# Shaping a nanobody against a single-stranded DNA-binding protein

The binder covers a patch made of a helix, a neighbouring strand and a loop toward the target's C-terminal end. The target is a single-stranded DNA-binding protein from Propionibacteriales, and the binder is a 112-residue nanobody.

Target sequence: MDARVTISGNVGGPVELFTTPTGKSRAVFRLACTPRFQRQGSWTDDQTIWMRITCWRNLADNVAESVNKGDPLIVTGKLRSAVWDDDDGHHQRLEIDADIVGHDLKRGVAVFRRVARTDDPEDADSAEQDPQELAGEPDALAAV

Starting nanobody, the first lead: EVQLVESGGGLVQAGGSLRLSCVASGITDGLYGMAWYRQPPGNERDWVATIIRRFTSYADSVKGRFTVSRDNAKNTLYLQMNSLEPEDTATYYCWDKFRNIWGQGTLVTVSS

In silico complex, binder last:
């Protein structure tokens, strides 16, 4: 059972883009999530939660093309734990493997540009991918 | 209709340089993520370089020798190839990833 999460926040640093030897992309950015709570009728900021967001393949390219530092985003994906050891000791970090990234339109406007579908088998074989409606859905949407 | 046309290929001696161009026609909203691929004779098409906004990336075999760039005013993608080696011999294709459109290719032959 995957731990699925939805979070919103602001991009807290530049998007970084990494490319495999075969030209496939991975994008990484940090999302700053500052929860608020109500105290005596007014809102107060809680501690900021920093979440590392990883995007793959076509989503990574789209994020690299679209997302800037400071942008307000909503992200959905699979929560996972990264664990490693280095010279500074033992480390653990929660991360999200994103499946959807969008600008939070409560906080601004965005210009959308449609991307052509690719038949890349690697995108179809992604571990975070749920079975989605097949490509035929865009035809039904275009009819309106 | 968007079309991509590569040019600048040819015969060059090892150690030489070439600059490839890929002109996009029919563009109304600018260039987005673009890439160069190459297909050596008798082999599969291999990734060479990608440019997405400020990000550039290169295959290990060309890193330090090739530079991808673009001129959005001219809707043109470039590949500067320096220190060419016989192993760079291939047909070079530009790819508009976001429109999923390929050019027809330009042949580069590097003689020893």
């Amino acid at each position: 059972m995957d731990a699925r999460v939805t979070i919103s926040g602001n991009v807290g640093g530049p998007v970084e883009l990494f490319t495999t030897p075969t030209g496939k992309s991975r994008a990484v950015f940090r999302l700053a999530c500052t929860p608020r709570f109500q105290r005596q009728g007014s809102w107060t900021d809680d501690q900021t939660i920093w979440m590392r967001i990883t995007c793959w393949r076509n989503l990574a390219d789209n994020v690299a093309e679209s997302v800037n530092k400071g942008d307000p985003l909503i992200v959905t994906g699979k929560l996972r734990s990264a664990v490693w050891d280095d010279d500074d000791g033992h480390h653990q970090r929660l991360e999200i493997d994103a499946d959807i990234v969008g600008h939070d339109l409560k906080r601004g406007v965005a210009v959308f540009r449609r991307v052509a579908r690719t038949d890349d088998p690697e995108d179809a074989d992604s571990a975070e991918q749920d079975p989605q409606e097949l490509a035929g859905e865009p035809d039904a949407l275009a009819a309106v | 209709e968007v079309q991509l046309v590569e040019s600048g290929g040819g015969l060059v001696q090892a150690g030489g340089s070439l600059r490839l161009s890929c002109v996009a026609s029919g563009i109304t909203d600018g260039l987005y993520g673009m890439a160069w691929y190459r297909q050596p004779p008798g082999n599969e098409r291999d990734w060479v370089a990608t440019i997405i906004r400020r990000f550039t990336s290169y295959a290990d075999s060309v890193k330090g020798r090739f530079t991808v760039s673009r001129d959005n005013a001219k809707n043109t993608l470039y590949l500067q190839m320096n220190s060419l080696e016989p192993e760079d011999t291939a047909t070079y294709y530009c790819w508009d990833k976001f429109r999923n459109i390929w050019g027809q290719g330009t042949l580069v032959t590097v003689s020893s």

Numbering runs sequentially along each chain, with no antibody scheme applied. The target's helix presents Asp61, Asn62, Ala64 and Glu65, its strand Leu17 to Thr19, and its loop Arg113 to Thr118. Every structure and outcome here is a computed prediction, with no measurement behind it.

## Design 1

The binder's Phe55, in CDR2, rests against target Val15, Glu16, Leu17 and Ala64. Does mutating phenylalanine 55 to leucine reduce binding?

Yes, predicted binding falls, and no reliable bound arrangement emerges. In this setting, the smaller leucine may cover the largely nonpolar patch less well.

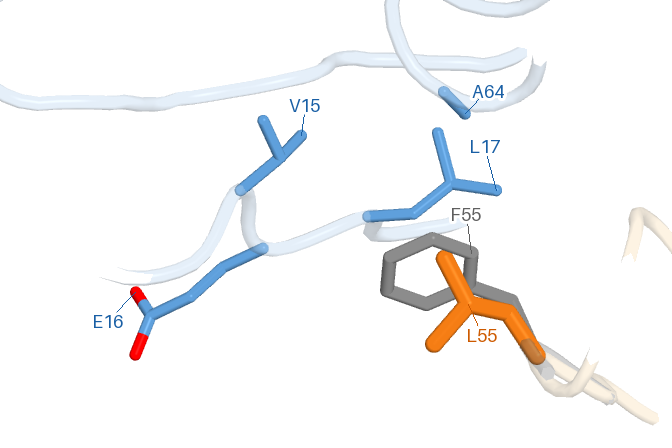
Phenylalanine 55 (gray) to leucine (orange), overlaid on the earlier pose, with target Val15, Glu16, Leu17 and Ala64 in blue. Throughout, dashed lines are the polar contacts of just the one model drawn; the discussion ignores those that don't recur across predictions.

## Design 2

The binder's Tyr32, in CDR1, lies against target Glu65 and Arg113 and hydrogen-bonds to the arginine. How does tyrosine 32 to histidine alter the interaction?

The predicted interaction is about the same, so the current lead stays. His32 touches and hydrogen-bonds to both residues. Its ring can donate and accept hydrogen bonds, which may offset its smaller size.

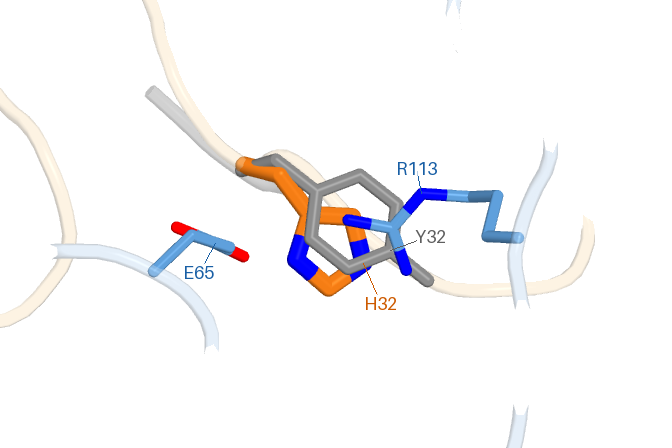
Tyrosine 32 to histidine, beside target Glu65 and Arg113.

## Design 3

The binder's Ser57, in CDR2, touches and hydrogen-bonds to target Thr19. Can you mutate serine 57 to alanine without losing binding?

No, binding is expected to drop, and the binder's placement becomes uncertain. Alanine lacks the hydroxyl, so losing the bond to Thr19 is the likely cost.

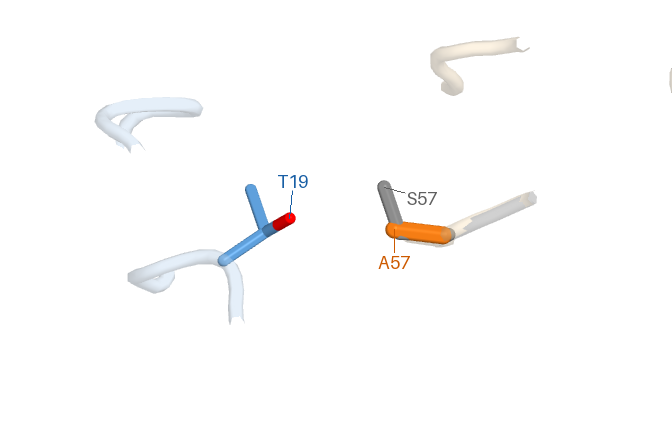
Serine 57 to alanine, overlaid on the earlier pose beside target Thr19.

## Design 4

The binder's Arg99, in CDR3, only grazes target Ala116. Does arginine 99 to methionine reduce affinity?

Yes, predicted affinity falls, with no dependable model of the complex. So faint a starting contact does not explain the loss.

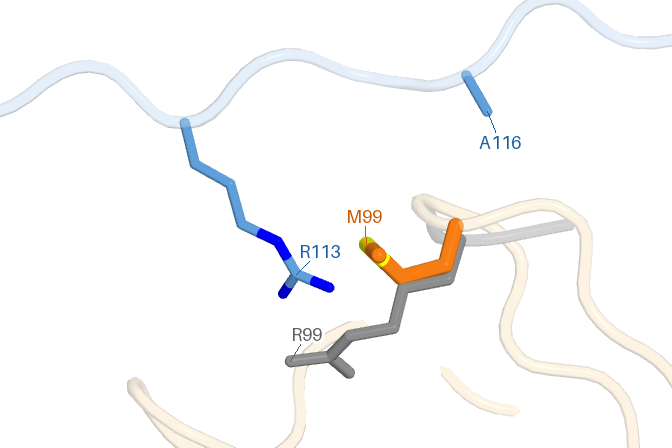
Arginine 99 to methionine, near target Arg113 and Ala116.

## Design 5

The binder's Asp29, in CDR1, forms a salt bridge with target Arg113, while its Arg54, in CDR2, brushes target Pro14 and Val15. Do aspartate 29 to asparagine and arginine 54 to glycine reduce binding?

Yes, computed binding weakens, and no clear pose remains. Neutralizing the aspartate may cost the salt bridge, or glycine may loosen CDR2.

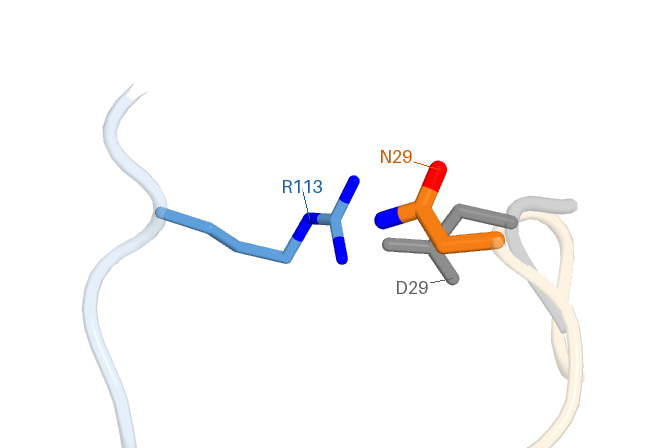
Aspartate 29 to asparagine, beside target Arg113.

## Design 6

The binder's Tyr32 meets target Glu65 and Arg113, and its Ile52, in CDR2, covers target Asp61, Ala64 and Glu65. Its Lys97, in CDR3, hydrogen-bonds to target Asn58 and forms a salt bridge with Asp61. How do tyrosine 32 to histidine, isoleucine 52 to asparagine and lysine 97 to histidine alter the interaction?

The predicted interaction is greatly diminished, and the binder cannot be placed reliably. Since His32 alone is tolerated, suspicion falls on losing nonpolar bulk at 52, a firm positive charge at 97, or both.

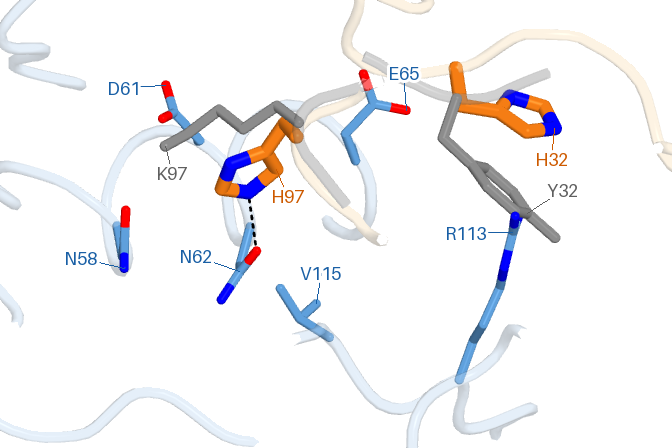
Lysine 97 to histidine and tyrosine 32 to histidine, with target Asn58, Asp61, Glu65 and Arg113.

## Design 7

The binder's Tyr32 contacts target Glu65 and Arg113, its Phe55 covers the patch around target Leu17, and its Ser57 bonds to target Thr19. Can you combine tyrosine 32 to histidine, phenylalanine 55 to leucine and serine 57 to threonine without losing binding?

Yes, binding is predicted to improve, and this becomes the current lead, carrying all three mutations forward. His32 bonds to Glu65 and Arg113, and Leu55 touches target Leu17 and Ala64. Thr57 keeps the Thr19 bond while also reaching target Leu17 and Phe18. The binder's framework Trp47 loses contact with target Thr22.

Threonine's extra methyl group may make up for the smaller leucine, which is unfavorable alone, but this design does not isolate its effect.

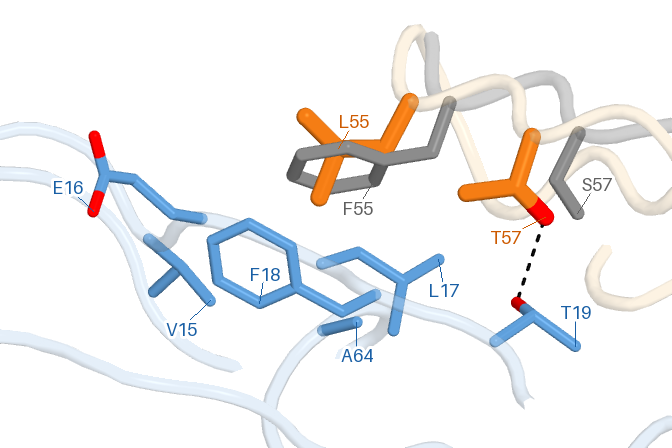
Phenylalanine 55 to leucine and serine 57 to threonine, with target Leu17, Phe18, Thr19 and Ala64.

## Design 8

The binder's Thr57 now sits against target Leu17, Phe18 and Thr19, bonding to the last. Does threonine 57 to leucine reduce affinity?

Yes, predicted affinity falls sharply, leaving no trustworthy pose. Leucine is bulkier and, like alanine, has no hydroxyl, which suggests that this site suits a small hydrogen-bonding side chain.

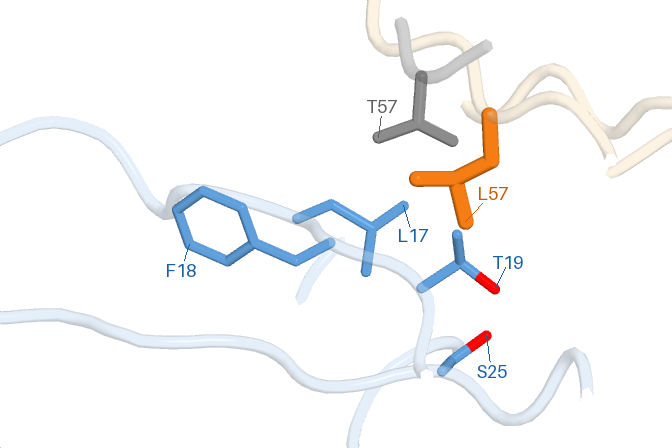
Threonine 57 to leucine, with target Leu17, Phe18, Thr19 and Ser25.

## Design 9

The binder's Arg53, in CDR2, hydrogen-bonds to target Asn68 and the backbone of Ala64, Glu65 and Val67. Its Phe98, in CDR3, lies on target Asp61, Asn62, Glu65 and Val115 and shares a backbone hydrogen bond with Ala116. Do arginine 53 to glycine and phenylalanine 98 to serine reduce binding?

Yes, modelled binding is far weaker, with no convincing complex. Glycine cannot replace arginine's bonds at the helix end, a plausible cause, although the two mutations are not separated here.

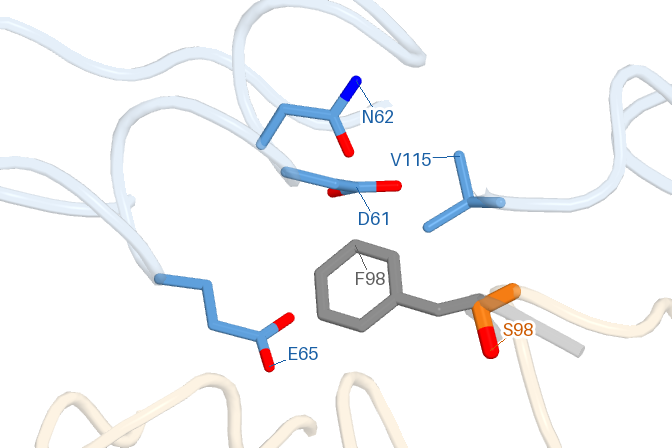
Phenylalanine 98 to serine, with target Asp61, Asn62, Glu65 and Val115.

## Design 10

The binder's Asp29 pairs with target Arg113, while its Thr50, in CDR2, and Arg99 skim target Thr19 and Ala116, respectively. How do aspartate 29 to glutamate, threonine 50 to tyrosine and arginine 99 to tyrosine alter the interaction?

The computed interaction is much diminished, and its geometry is unresolved. A large ring at 50 might crowd the target's strand, but the contacts single out no cause.

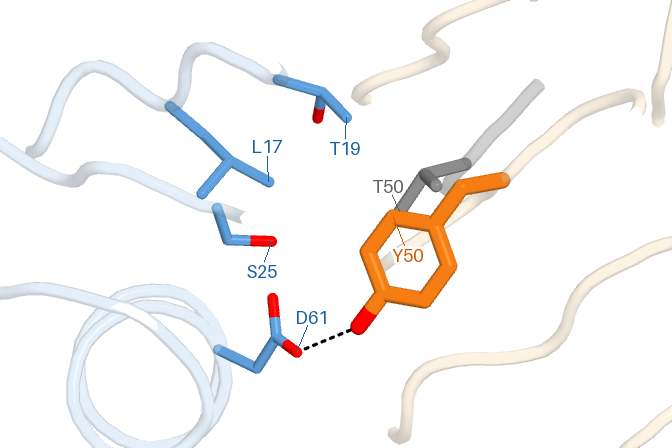
Threonine 50 to tyrosine, with target Leu17, Thr19, Ser25 and Asp61.

## Design 11

The binder's Leu55 touches target Leu17 and Ala64, and its Phe98 spans the target's helix and Val115 while bonding to Ala116. Can you mutate leucine 55 to methionine and phenylalanine 98 to serine without losing binding?

Yes, binding is expected to improve, and both mutations enter the current lead. Met55 keeps leucine's partners. Ser98 gives up the helix, retains the Val115 contact and the Ala116 backbone bond, and hydrogen-bonds to target Arg113. Elsewhere, the binder's Gly33 gains a backbone hydrogen bond to target Glu65, and its Asp29 loses the salt bridge.

Flexible methionine may fit its patch better, or serine may let CDR1 settle against the acidic helix. Neither can be credited alone.

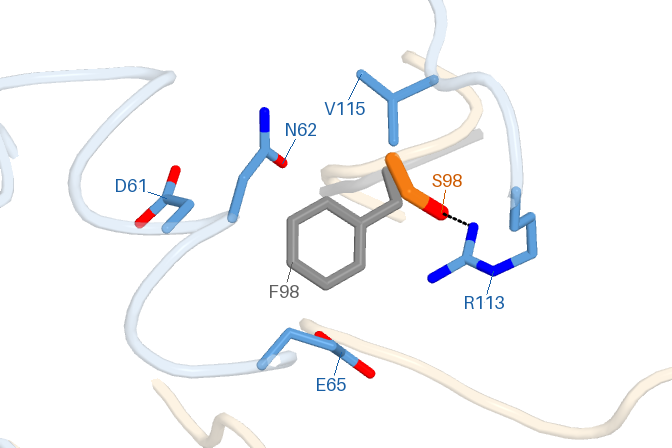
Phenylalanine 98 to serine, with target Asp61, Asn62, Glu65, Arg113 and Val115.

## Design 12

The binder's Thr57 contacts target Leu17 to Thr19, and its Ser98 meets target Arg113, Val115 and Ala116. Does reverting threonine 57 to serine and serine 98 to phenylalanine reduce affinity?

Yes, predicted affinity drops steeply, and no credible pose results. Lost packing on the strand and renewed bulk by the helix may both contribute. Both residues occur in the starting design, so their value seems to depend on their neighbours.

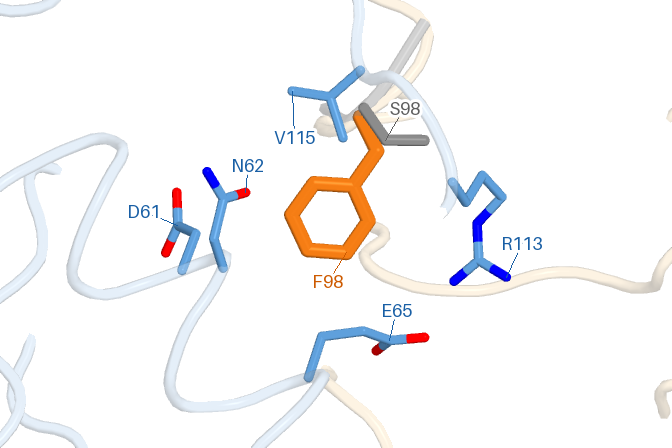
Serine 98 to phenylalanine, with target Asp61, Asn62, Glu65, Arg113 and Val115.

## Design 13

The binder's Asp29 now scarcely reaches target Arg113, and its Gly33, in CDR1, bonds to target Glu65. Its Asn100, in CDR3, touches target Arg117 and Thr118 and bonds to the Arg117 backbone. Do aspartate 29 to leucine, glycine 33 to leucine and asparagine 100 to leucine reduce binding?

Yes, predicted binding is far poorer. Leu29 finds no steady partner, Leu33 touches target Asp61, and Leu100 touches target Ala116 and Thr118. The binder's Lys97 gains a bond to target Asn58, while its Ile52 loses contact with Asp61. Trading hydrogen bonds for hydrocarbon probably suits this polar surface badly.

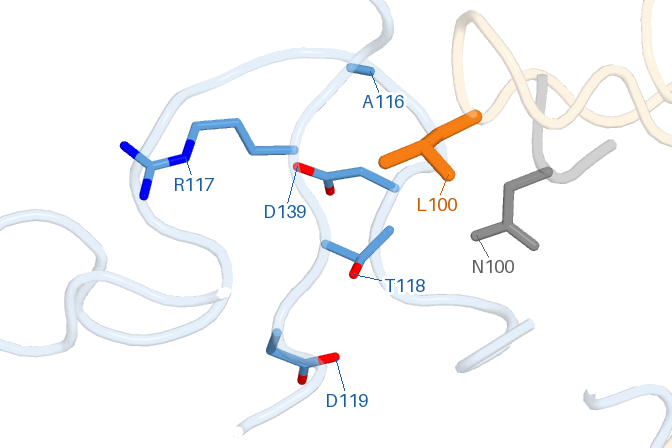
Asparagine 100 to leucine, with target Ala116, Arg117, Thr118 and Asp119.

## Design 14

The binder's Thr50 grazes target Thr19, its Arg53 bonds to the end of the target's helix, and its Thr57 contacts the strand. How do threonine 50 to serine, arginine 53 to lysine and threonine 57 to glutamine alter the interaction?

The modelled interaction is severely weakened, with no reliable placement. Lysine keeps the charge but lacks arginine's broad array of donors, and glutamine may be too long for position 57. Either could contribute.

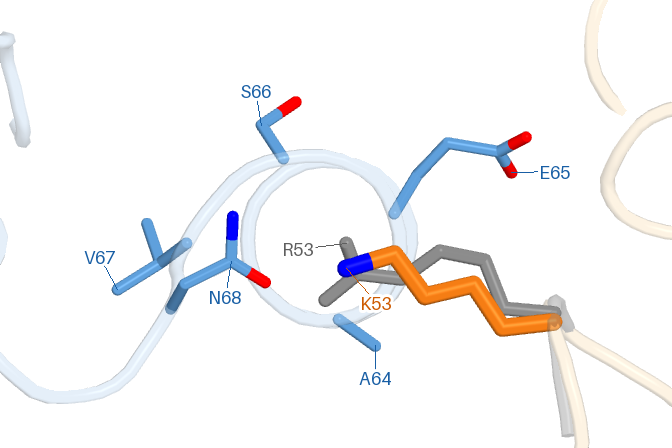
Arginine 53 to lysine, overlaid on the earlier pose beside target Ala64 through Asn68.

## Design 15

The binder's His32 bonds to target Glu65 and Arg113, its Ile52 nestles among target Leu17, Asp61, Ala64 and Glu65, and its Ser98 meets the target's loop. Can you mutate histidine 32 to tyrosine, isoleucine 52 to leucine and serine 98 to phenylalanine without losing binding?

No, a large loss is predicted, and the complex is poorly defined. Two bigger side chains and altered branching at 52 may disturb the fit around Glu65.

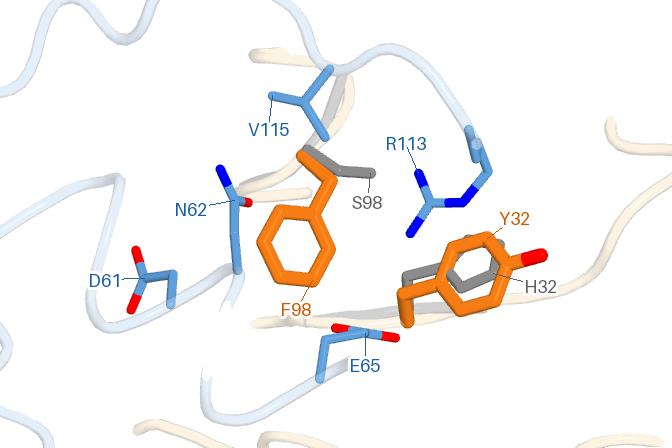
Serine 98 to phenylalanine and histidine 32 to tyrosine, overlaid on the earlier pose with target Asp61, Glu65, Arg113 and Val115.

## Design 16

The binder's Gly33 bonds to target Glu65 through its backbone. Does glycine 33 to glutamine reduce affinity?

No, it raises predicted affinity, and this becomes the current lead. Gln33 lies against target Asp61 and hydrogen-bonds to Asn62 and Glu65. The binder's Lys97 gains a bond to target Asn58 and contact with Thr118, while its Ser98 lets go of target Arg113 and Val115.

Glutamine likely helps by reaching the helix with an amide that can bond to it. Leucine, tried here alongside other mutations, offers no such group.

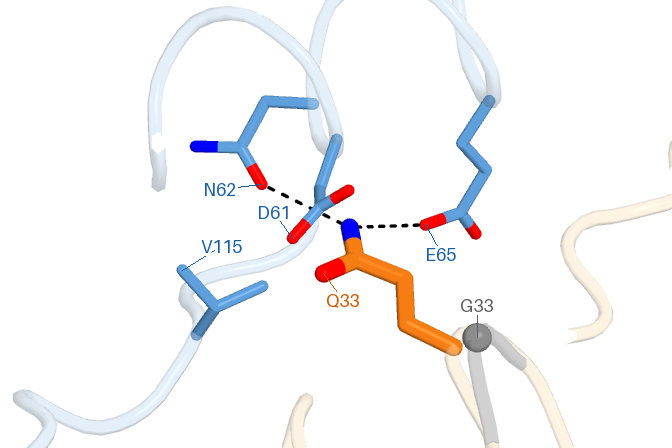
Glycine 33 to glutamine, with target Asp61, Asn62, Glu65 and Val115.

## Design 17

The binder's Arg53 bonds to the target's helix end, its Thr57 to target Thr19, and its Asn100 to the backbone of target Arg117. Do arginine 53 to valine, threonine 57 to leucine and asparagine 100 to glutamine reduce binding?

Yes, computed binding falls heavily, without a dependable pose. Leu57 alone is already very unfavorable in an earlier lead, and valine probably adds to the damage by removing arginine's hydrogen bonds.

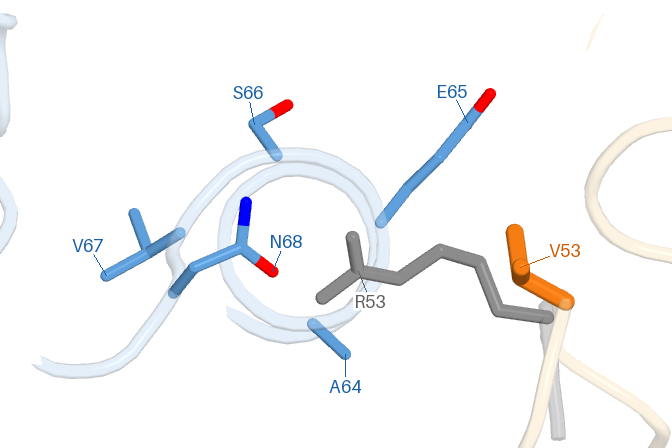
Arginine 53 to valine, overlaid on the earlier pose beside target Ala64 through Asn68.

## The final design

Design 16 is the best overall, with a confidently modelled interface and far better predicted binding than the start. It carries tyrosine 32 to histidine, glycine 33 to glutamine, phenylalanine 55 to methionine, serine 57 to threonine and phenylalanine 98 to serine.

Final sequence: EVQLVESGGGLVQAGGSLRLSCVASGITDGLHQMAWYRQPPGNERDWVATIIRRMTTYADSVKGRFTVSRDNAKNTLYLQMNSLEPEDTATYYCWDKSRNIWGQGTLVTVSS

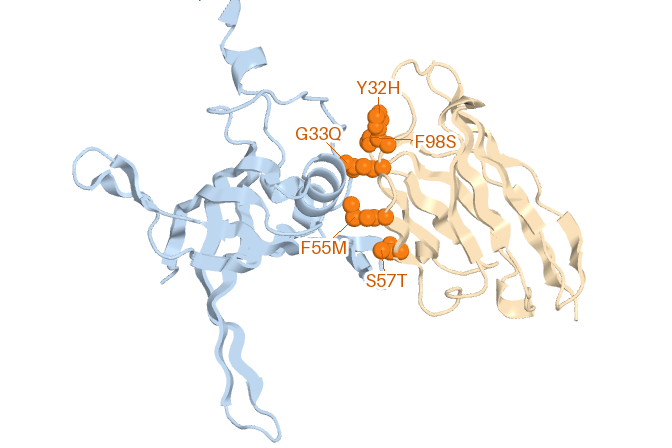
The final complex, with the target pale blue, the binder pale orange and the side chains changed from the start as orange spheres.

## What this target wants

Along the target's acidic helix, the predictions favor polar binder residues: histidine at 32 linking Glu65 to Arg113, glutamine at 33 bonding to Asn62 and Glu65, and lysine at 97 pairing with Asp61. They also favor keeping the binder's Ile52 against the helix and Arg53 at its end, although positions 52, 53 and 97 change only alongside others.

Toward the strand, they favor methionine at binder position 55, over target Leu17 and Ala64, together with a small hydroxyl-bearing threonine at 57. By the target's loop, the preferred design uses the small, polar Ser98 and Asn100 to bond to target backbone.

The predictions argue against removing the hydroxyl or adding a long side chain at 57, replacing Arg53 or Arg99, and swapping several polar contacts for leucines. They also favor judging mutations in context, since one that hurts alone can belong to a better combination.